Client: How does a binder grip a site where greasy helical surface lies beside charged residues and a polar loop? The target is a phage gp6-like head-tail connector protein.

Target sequence: MLLTLDEIKMQCRLENDFTDEDRLLELLALAAEAKATTYLNRNLYKTNDEIPELDEDGMVITEDIRLGLLMLVSHWYENRSSVSELEKSATPMAFEFLLQPRRLPVSGF

Starting minibinder: MKTYTLFSDSFKNSEGEYERIHIAVSDDGETYMLRELVESFDETEEEIKESFLEAIKEFEGEDVESKEFIYFSN

Structure prediction before any mutation:
Amino acid sequence: MLLTLDEIKMQCRLENDFTDEDRLLELLALAAEAKATTYLNRNLYKTNDEIPELDEDGMVITEDIRLGLLMLVSHWYENRSSVSELEKSATPMAFEFLLQPRRLPVSGF
Amino acid sequence: MKTYTLFSDSFKNSEGEYERIHIAVSDDGETYMLRELVESFDETEEEIKESFLEAIKEFEGEDVESKEFIYFSN
């Protein structure tokens, strides 16, 4: 998980010692990472040492991408669907603006 | 056919209820969310995954599959 619970809770305006929803926040963070890697067409890592040699397009997470992830997590947290209805979730425009400069085209060639 | 990365968590919410939340992220960037209240956490991981895929299939009106399912159980 690229984000910490502390920064997620700060973004969601939750107290650090409120742990009742920690696993929900972790789920949202992992889902946001999946959306980011899909949007960027690249995998994200905490450090350069973690990038596999075969992953030529992998990159270390930057502060603009981190902010984009935090905004997406907080958006989902505050705009959870009605119980028992599947809903298509809108992507905040700020998320796309923050990540777009680092986006690669689909297809590795 | 669309392929999804699926995320599900079963937890006790702040109201003391047993809740399950689901998120699907498609390869084309679409996102689905589903919240449900359950009486227990007795369903298997596979049952939860297949139920969520079926809900997406019903909404989309076409076949869907998962490439990965990340499940947090209580």

Consultant: It has to cover hydrophobic side chains while leaving polar groups with partners or access to water. Every structure and outcome here is a prediction, with no binding measurements behind it. Each round is compared with the reference, the best design so far.

Client: Round one is F7M, Y32H and M33Q. Binder F7 rests on target L27, L30, A31 and A34, Y32 on target L86 and K88, and M33 on target W76, R80 and S89.

Consultant: Predicted binding is weaker. H32 keeps its partners, but M7 loses target A34, and Q33 retains only a backbone hydrogen bond to target E87. Reduced hydrophobic packing is a plausible cause.

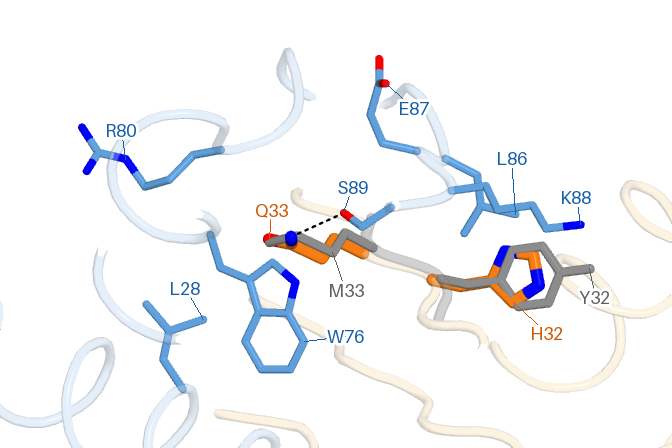
M33Q and Y32H near target W76, R80, L86 and K88, with old side chains gray, new ones orange and target residues blue. Here and below, any dashes link polar atoms that lie close in one sampled model; a bond that most other predictions lack is treated as absent in the text.

Client: What about E30K with S73G? Binder E30 forms a salt bridge with target K88, and the S73 backbone hydrogen-bonds to target R23.

Consultant: Predicted binding is essentially unchanged. G73 keeps the backbone bond, while K30 puts a like charge beside target K88. The salt bridge seems dispensable, perhaps because water screens it.

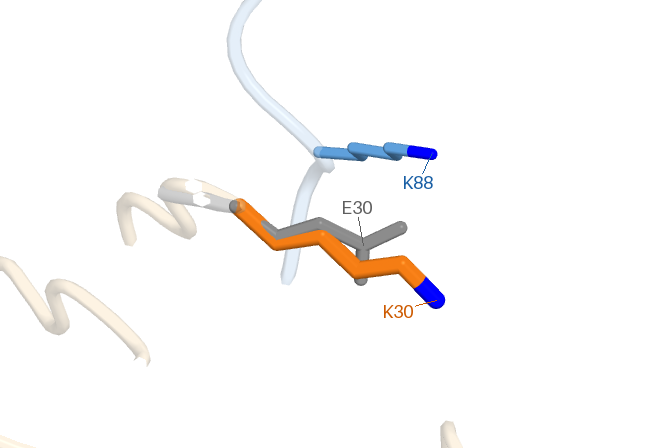
E30K beside target K88.

Client: And F7Q alone, replacing the ring that lies on target L27, L30, A31 and A34?

Consultant: That is expected to hurt, and no reliable bound arrangement emerges. A polar amide is probably poor cover for leucines and alanines.

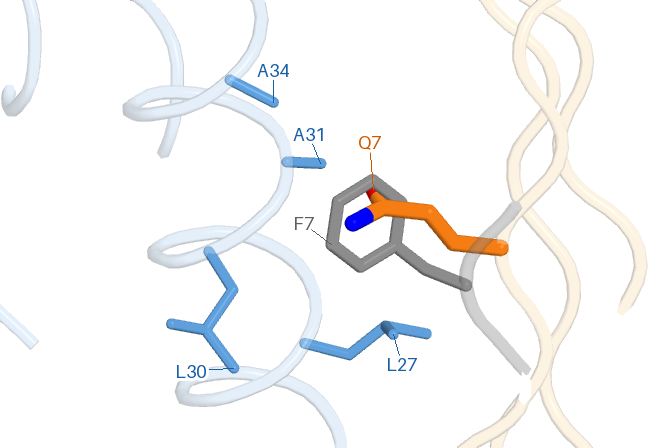
F7Q with target L27, L30, A31 and A34.

Client: Next come E30S, L34Y and R35F. Binder E30 pairs with target K88, L34 contacts target S84, E85 and L86, and R35 hydrogen-bonds to target S81 and S84.

Consultant: Expected affinity stays about level. S30 only grazes target K88, and Y34 still meets target E85 and L86. F35 lies against target R80 and V83, with a backbone bond to the latter, so new contacts may offset lost ones.

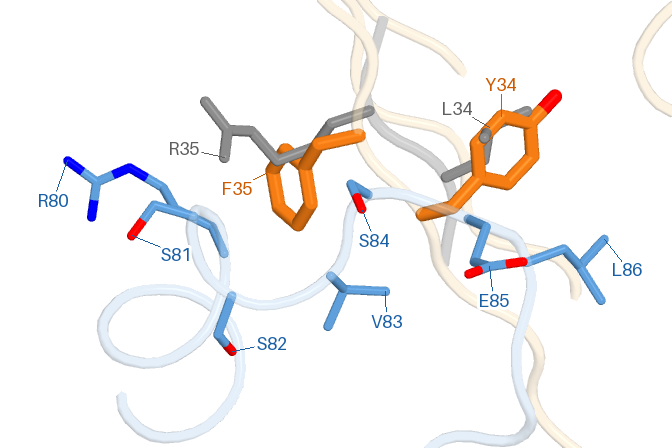
R35F and L34Y along target R80 to L86.

Client: In the binder's helix, what of A55I, I56T and F59P? A55 and I56 brush target L86, while F59 sits against it.

Consultant: The combination is predicted to destabilize the complex. T56 contacts target L86, but I55 and P59 make no lasting target contact. Proline removes the ring and may disrupt the helix, though its share is uncertain.

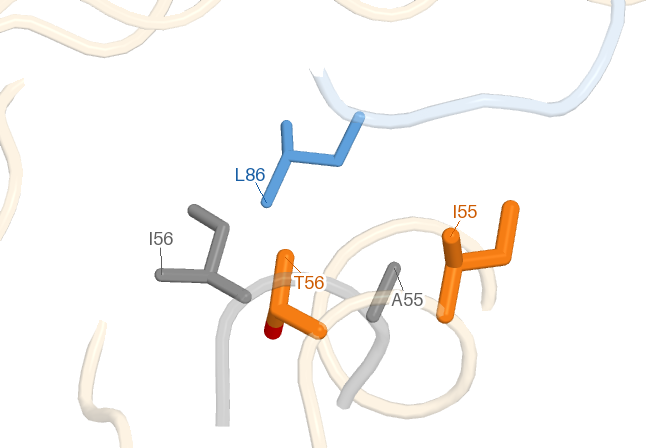
I56T and A55I near target L86.

Client: Round six combines F7K, T31K and I70F. Binder F7 covers the leucine and alanine patch, and I70 grazes target L30. T31 touches target W76 and pairs backbones with target S89.

Consultant: Predicted binding is far weaker, and the binder cannot be placed with confidence. Either lysine could be costly, since burying charge against nonpolar surface sacrifices its hydration.

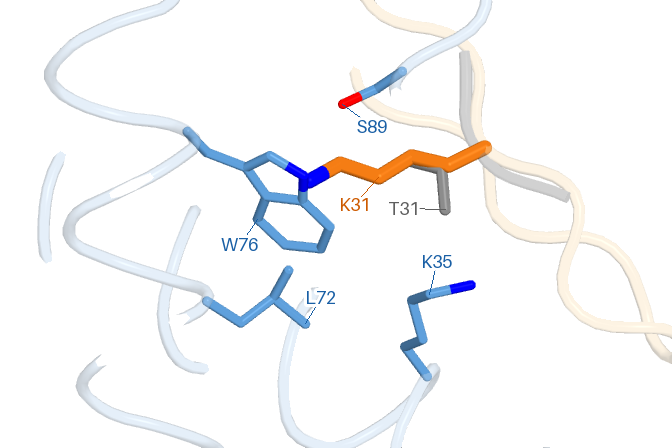
T31K laid onto the earlier design's pose, with target K35, L72, W76 and S89.

Client: How does F7W fare on target L27, L30, A31 and A34, where phenylalanine sits?

Consultant: It is expected to reduce affinity. W7 reaches all four, but the binder loses backbone hydrogen bonds from R35 to target S81 and from F72 to target R23. The larger ring may shift how the sheet sits.

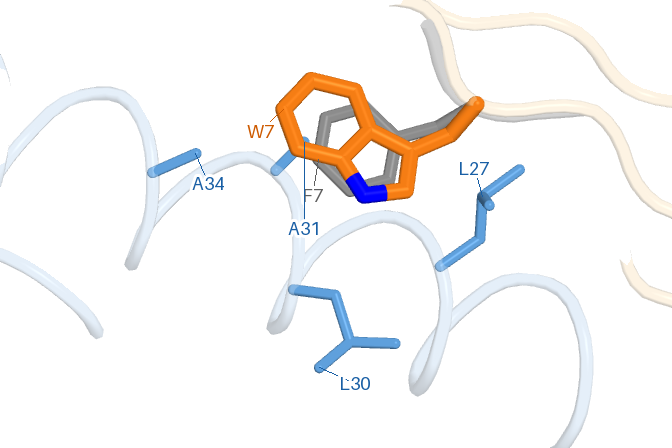
F7W against target L27, L30, A31 and A34.

Client: Then I70F with N74S? Binder I70 only skims target L30, and N74 skims target R23.

Consultant: No real change in binding is predicted. F70 finds no steady partner and S74 stays marginal, which suggests these edge positions contribute little here.

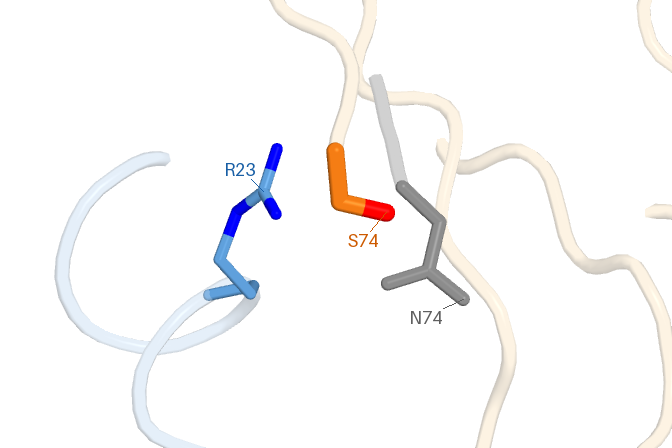
N74S near target R23.

Client: Round nine pairs I23F with N74A. Binder I23 packs against target L28 and A31, while N74 hardly reaches target R23.

Consultant: Together they are predicted to weaken binding. A74 remains peripheral. F23 adds target W76, but binder M33 loses both that residue and target S89, so the ring may crowd out a useful neighbor.

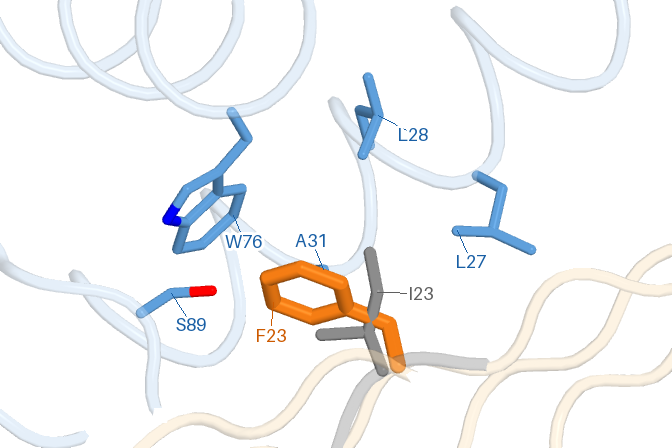
I23F among target L28, A31, W76 and S89.

Client: What happens with I56N, where the binder's isoleucine just brushes target L86?

Consultant: The predicted effect is negligible. N56 is equally marginal, so there is probably little packing to lose.

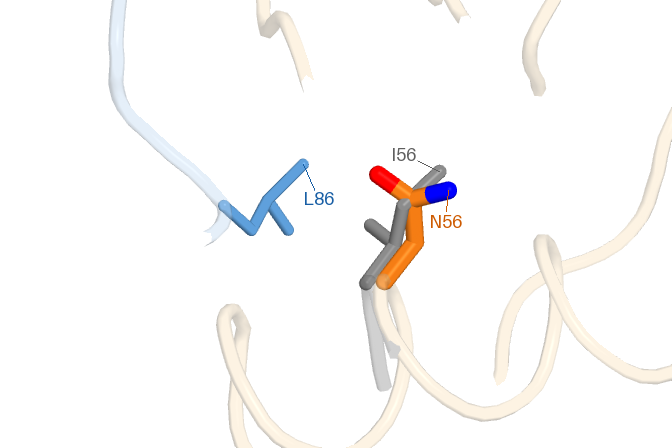
I56N near target L86.

Client: Now I23R, L34A and A55I. Binder I23 contacts target L28 and A31, L34 lies along target S84 to L86, and A55 grazes target L86.

Consultant: These are expected to hurt badly, and no dependable pose results. Arginine in a hydrophobic spot is a likely culprit, though the other mutations could contribute.

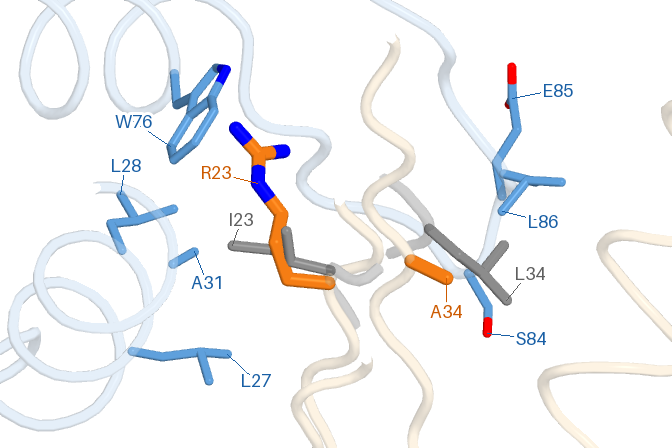
I23R and L34A with target L28, A31, W76 and S84 to L86.

Client: What about F11R with I56L? Binder F11 has no steady target contact, and I56 barely reaches target L86.

Consultant: This pair is predicted to strengthen binding and becomes the reference. R11 forms a salt bridge with target E21, despite the like charge of target R80 nearby, and L56 settles against target L86. Either contact could account for the gain.

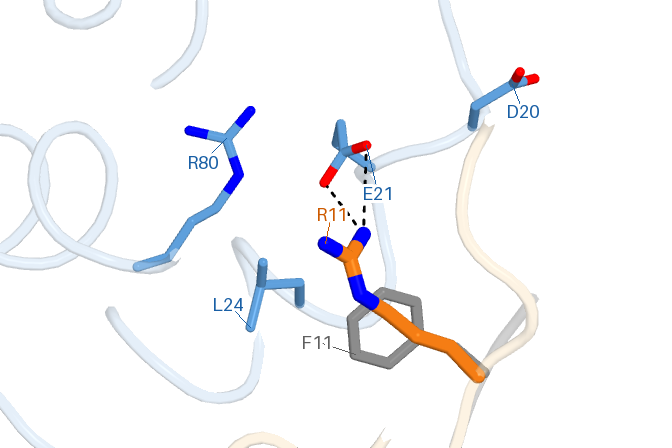
F11R near target D20, E21, L24 and R80.

Client: On that reference, what does E30P do to the binder glutamate paired with target K88?

Consultant: It is expected to reduce affinity. P30 still touches target K88, without the salt bridge. Since variants with lysine or serine here hold level, proline's constraint on the strand backbone is the likelier cause.

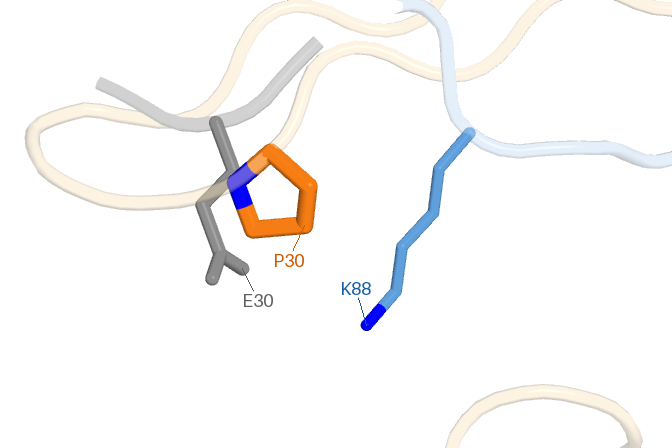
E30P beside target K88.

Client: Round fourteen brings D9L, S14R and L37I. Binder D9 now contacts target L24 and L27, while S14 and L37 have no steady partners.

Consultant: Predicted binding is stronger, and all three carry forward. L9 lies against target R23 and L24, R14 grazes target D20, and I37 still lacks a partner. Leucine plausibly suits this greasy stretch better than a carboxylate, but its contribution isn't isolated.

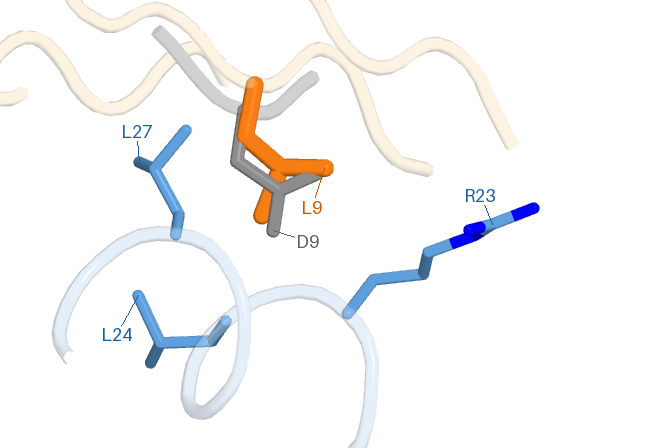
D9L with target R23, L24 and L27.

Client: And T5K, S26A and F72L? Binder T5 has no stable contact, S26 skims target T38, and F72 spans target R23, E26, L27 and L30.

Consultant: The set is expected to help, giving a new reference. K5 brushes target A34 and T37, A26 stays marginal, and L72 keeps target E26 and L27. Binder I70 picks up target L30, but the contacts don't clearly explain the gain.

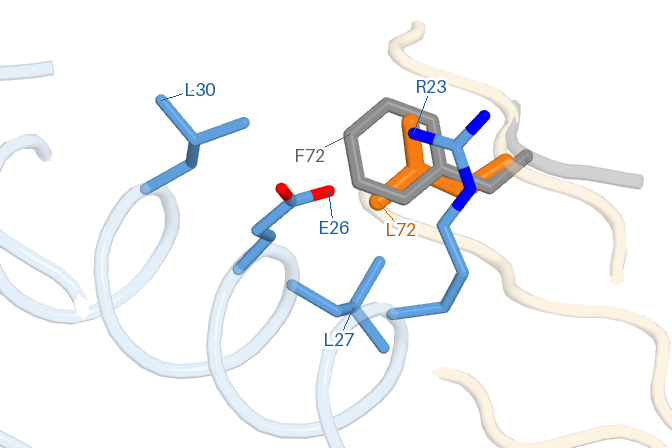
F72L with target R23, E26, L27 and L30.

Client: Next are I23Y, A26Y and D27L. Binder I23 touches target L27, L28 and A31, while A26 and D27 graze target T38.

Consultant: They are predicted to destabilize the complex severely. Y26 and L27 on the binder remain peripheral. Y23 trades target L27 and A31 for W76, which binder M33 loses. That echoes the I23F variant and suggests crowding again.

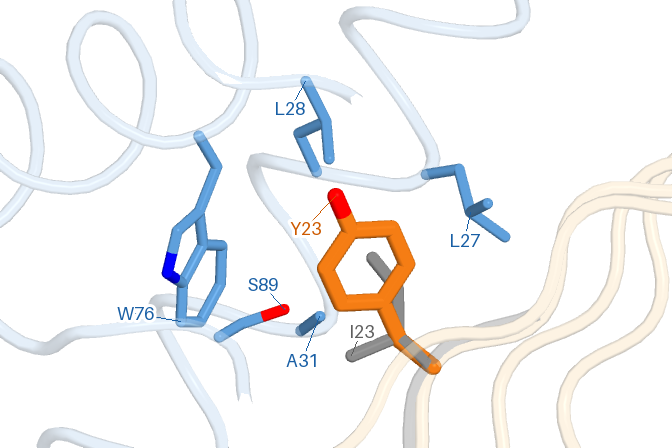
I23Y among target L27, L28, A31 and W76.

Client: What of L34D, where the binder's leucine lies against target E85 and L86?

Consultant: It is expected to enhance affinity and joins the reference. D34 keeps both contacts and adds a hydrogen bond to the backbone of target L86. A carboxylate can accept a bond from a backbone NH, which may outweigh having target E85 nearby. Binder R14 also gains a hydrogen bond to target Y77.

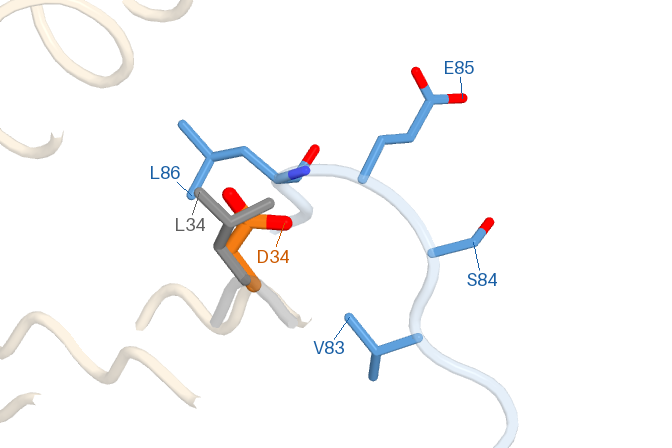
L34D beside target V83, S84, E85 and L86.

Client: And R11W? Binder R11 pairs with target E21 and sits near target R80.

Consultant: Predicted binding is much the same, so arginine stays. W11 rests on target E21 and L24. Packing, along with relief from the like charge, may compensate for the lost salt bridge.

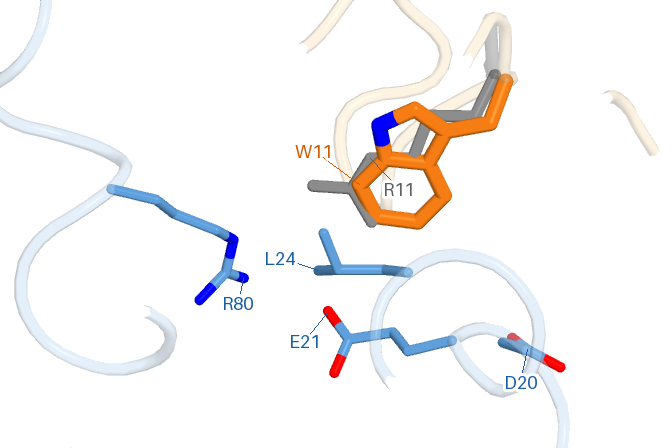
R11W near target D20, E21, L24 and R80.

Client: Which design comes out best overall?

Consultant: The one from round seventeen, carrying T5K, D9L, F11R, S14R, S26A, L34D, L37I, I56L and F72L. Its predicted binding is far stronger than the start's, and its modelled interface is confident.

Final sequence: MKTYKLFSLSRKNREGEYERIHIAVADDGETYMDREIVESFDETEEEIKESFLEALKEFEGEDVESKEFIYLSN

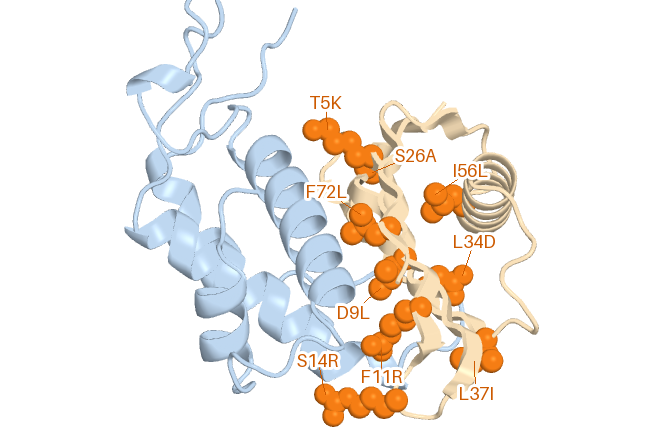
The final complex, with the target pale blue, the binder pale orange and side chains that differ from the start as orange spheres.

Client: So what does this target want from a binder?

Consultant: The predictions favor hydrophobic side chains of moderate size at the center. Binder F7 covers target L27, L30, A31 and A34, flanked by binder L9 and L72, while binder I23 and M33 share target W76. Along the target's loop, they favor a strand that pairs backbones through T31 and M33, with aspartate at 34 bonding to target L86. Binder L56 and F59 cover that leucine's side chain.

At the rim, binder R11 and R14 pair with target E21, although tryptophan serves about as well at 11. The salt bridge to target K88 looks optional. The predictions argue against glutamine or tryptophan at binder position 7 and proline at 30. Less certainly, because those mutations come in groups, they disfavor charge at 7 or 31, aromatic rings or arginine at 23, glutamine at 33 and proline at 59.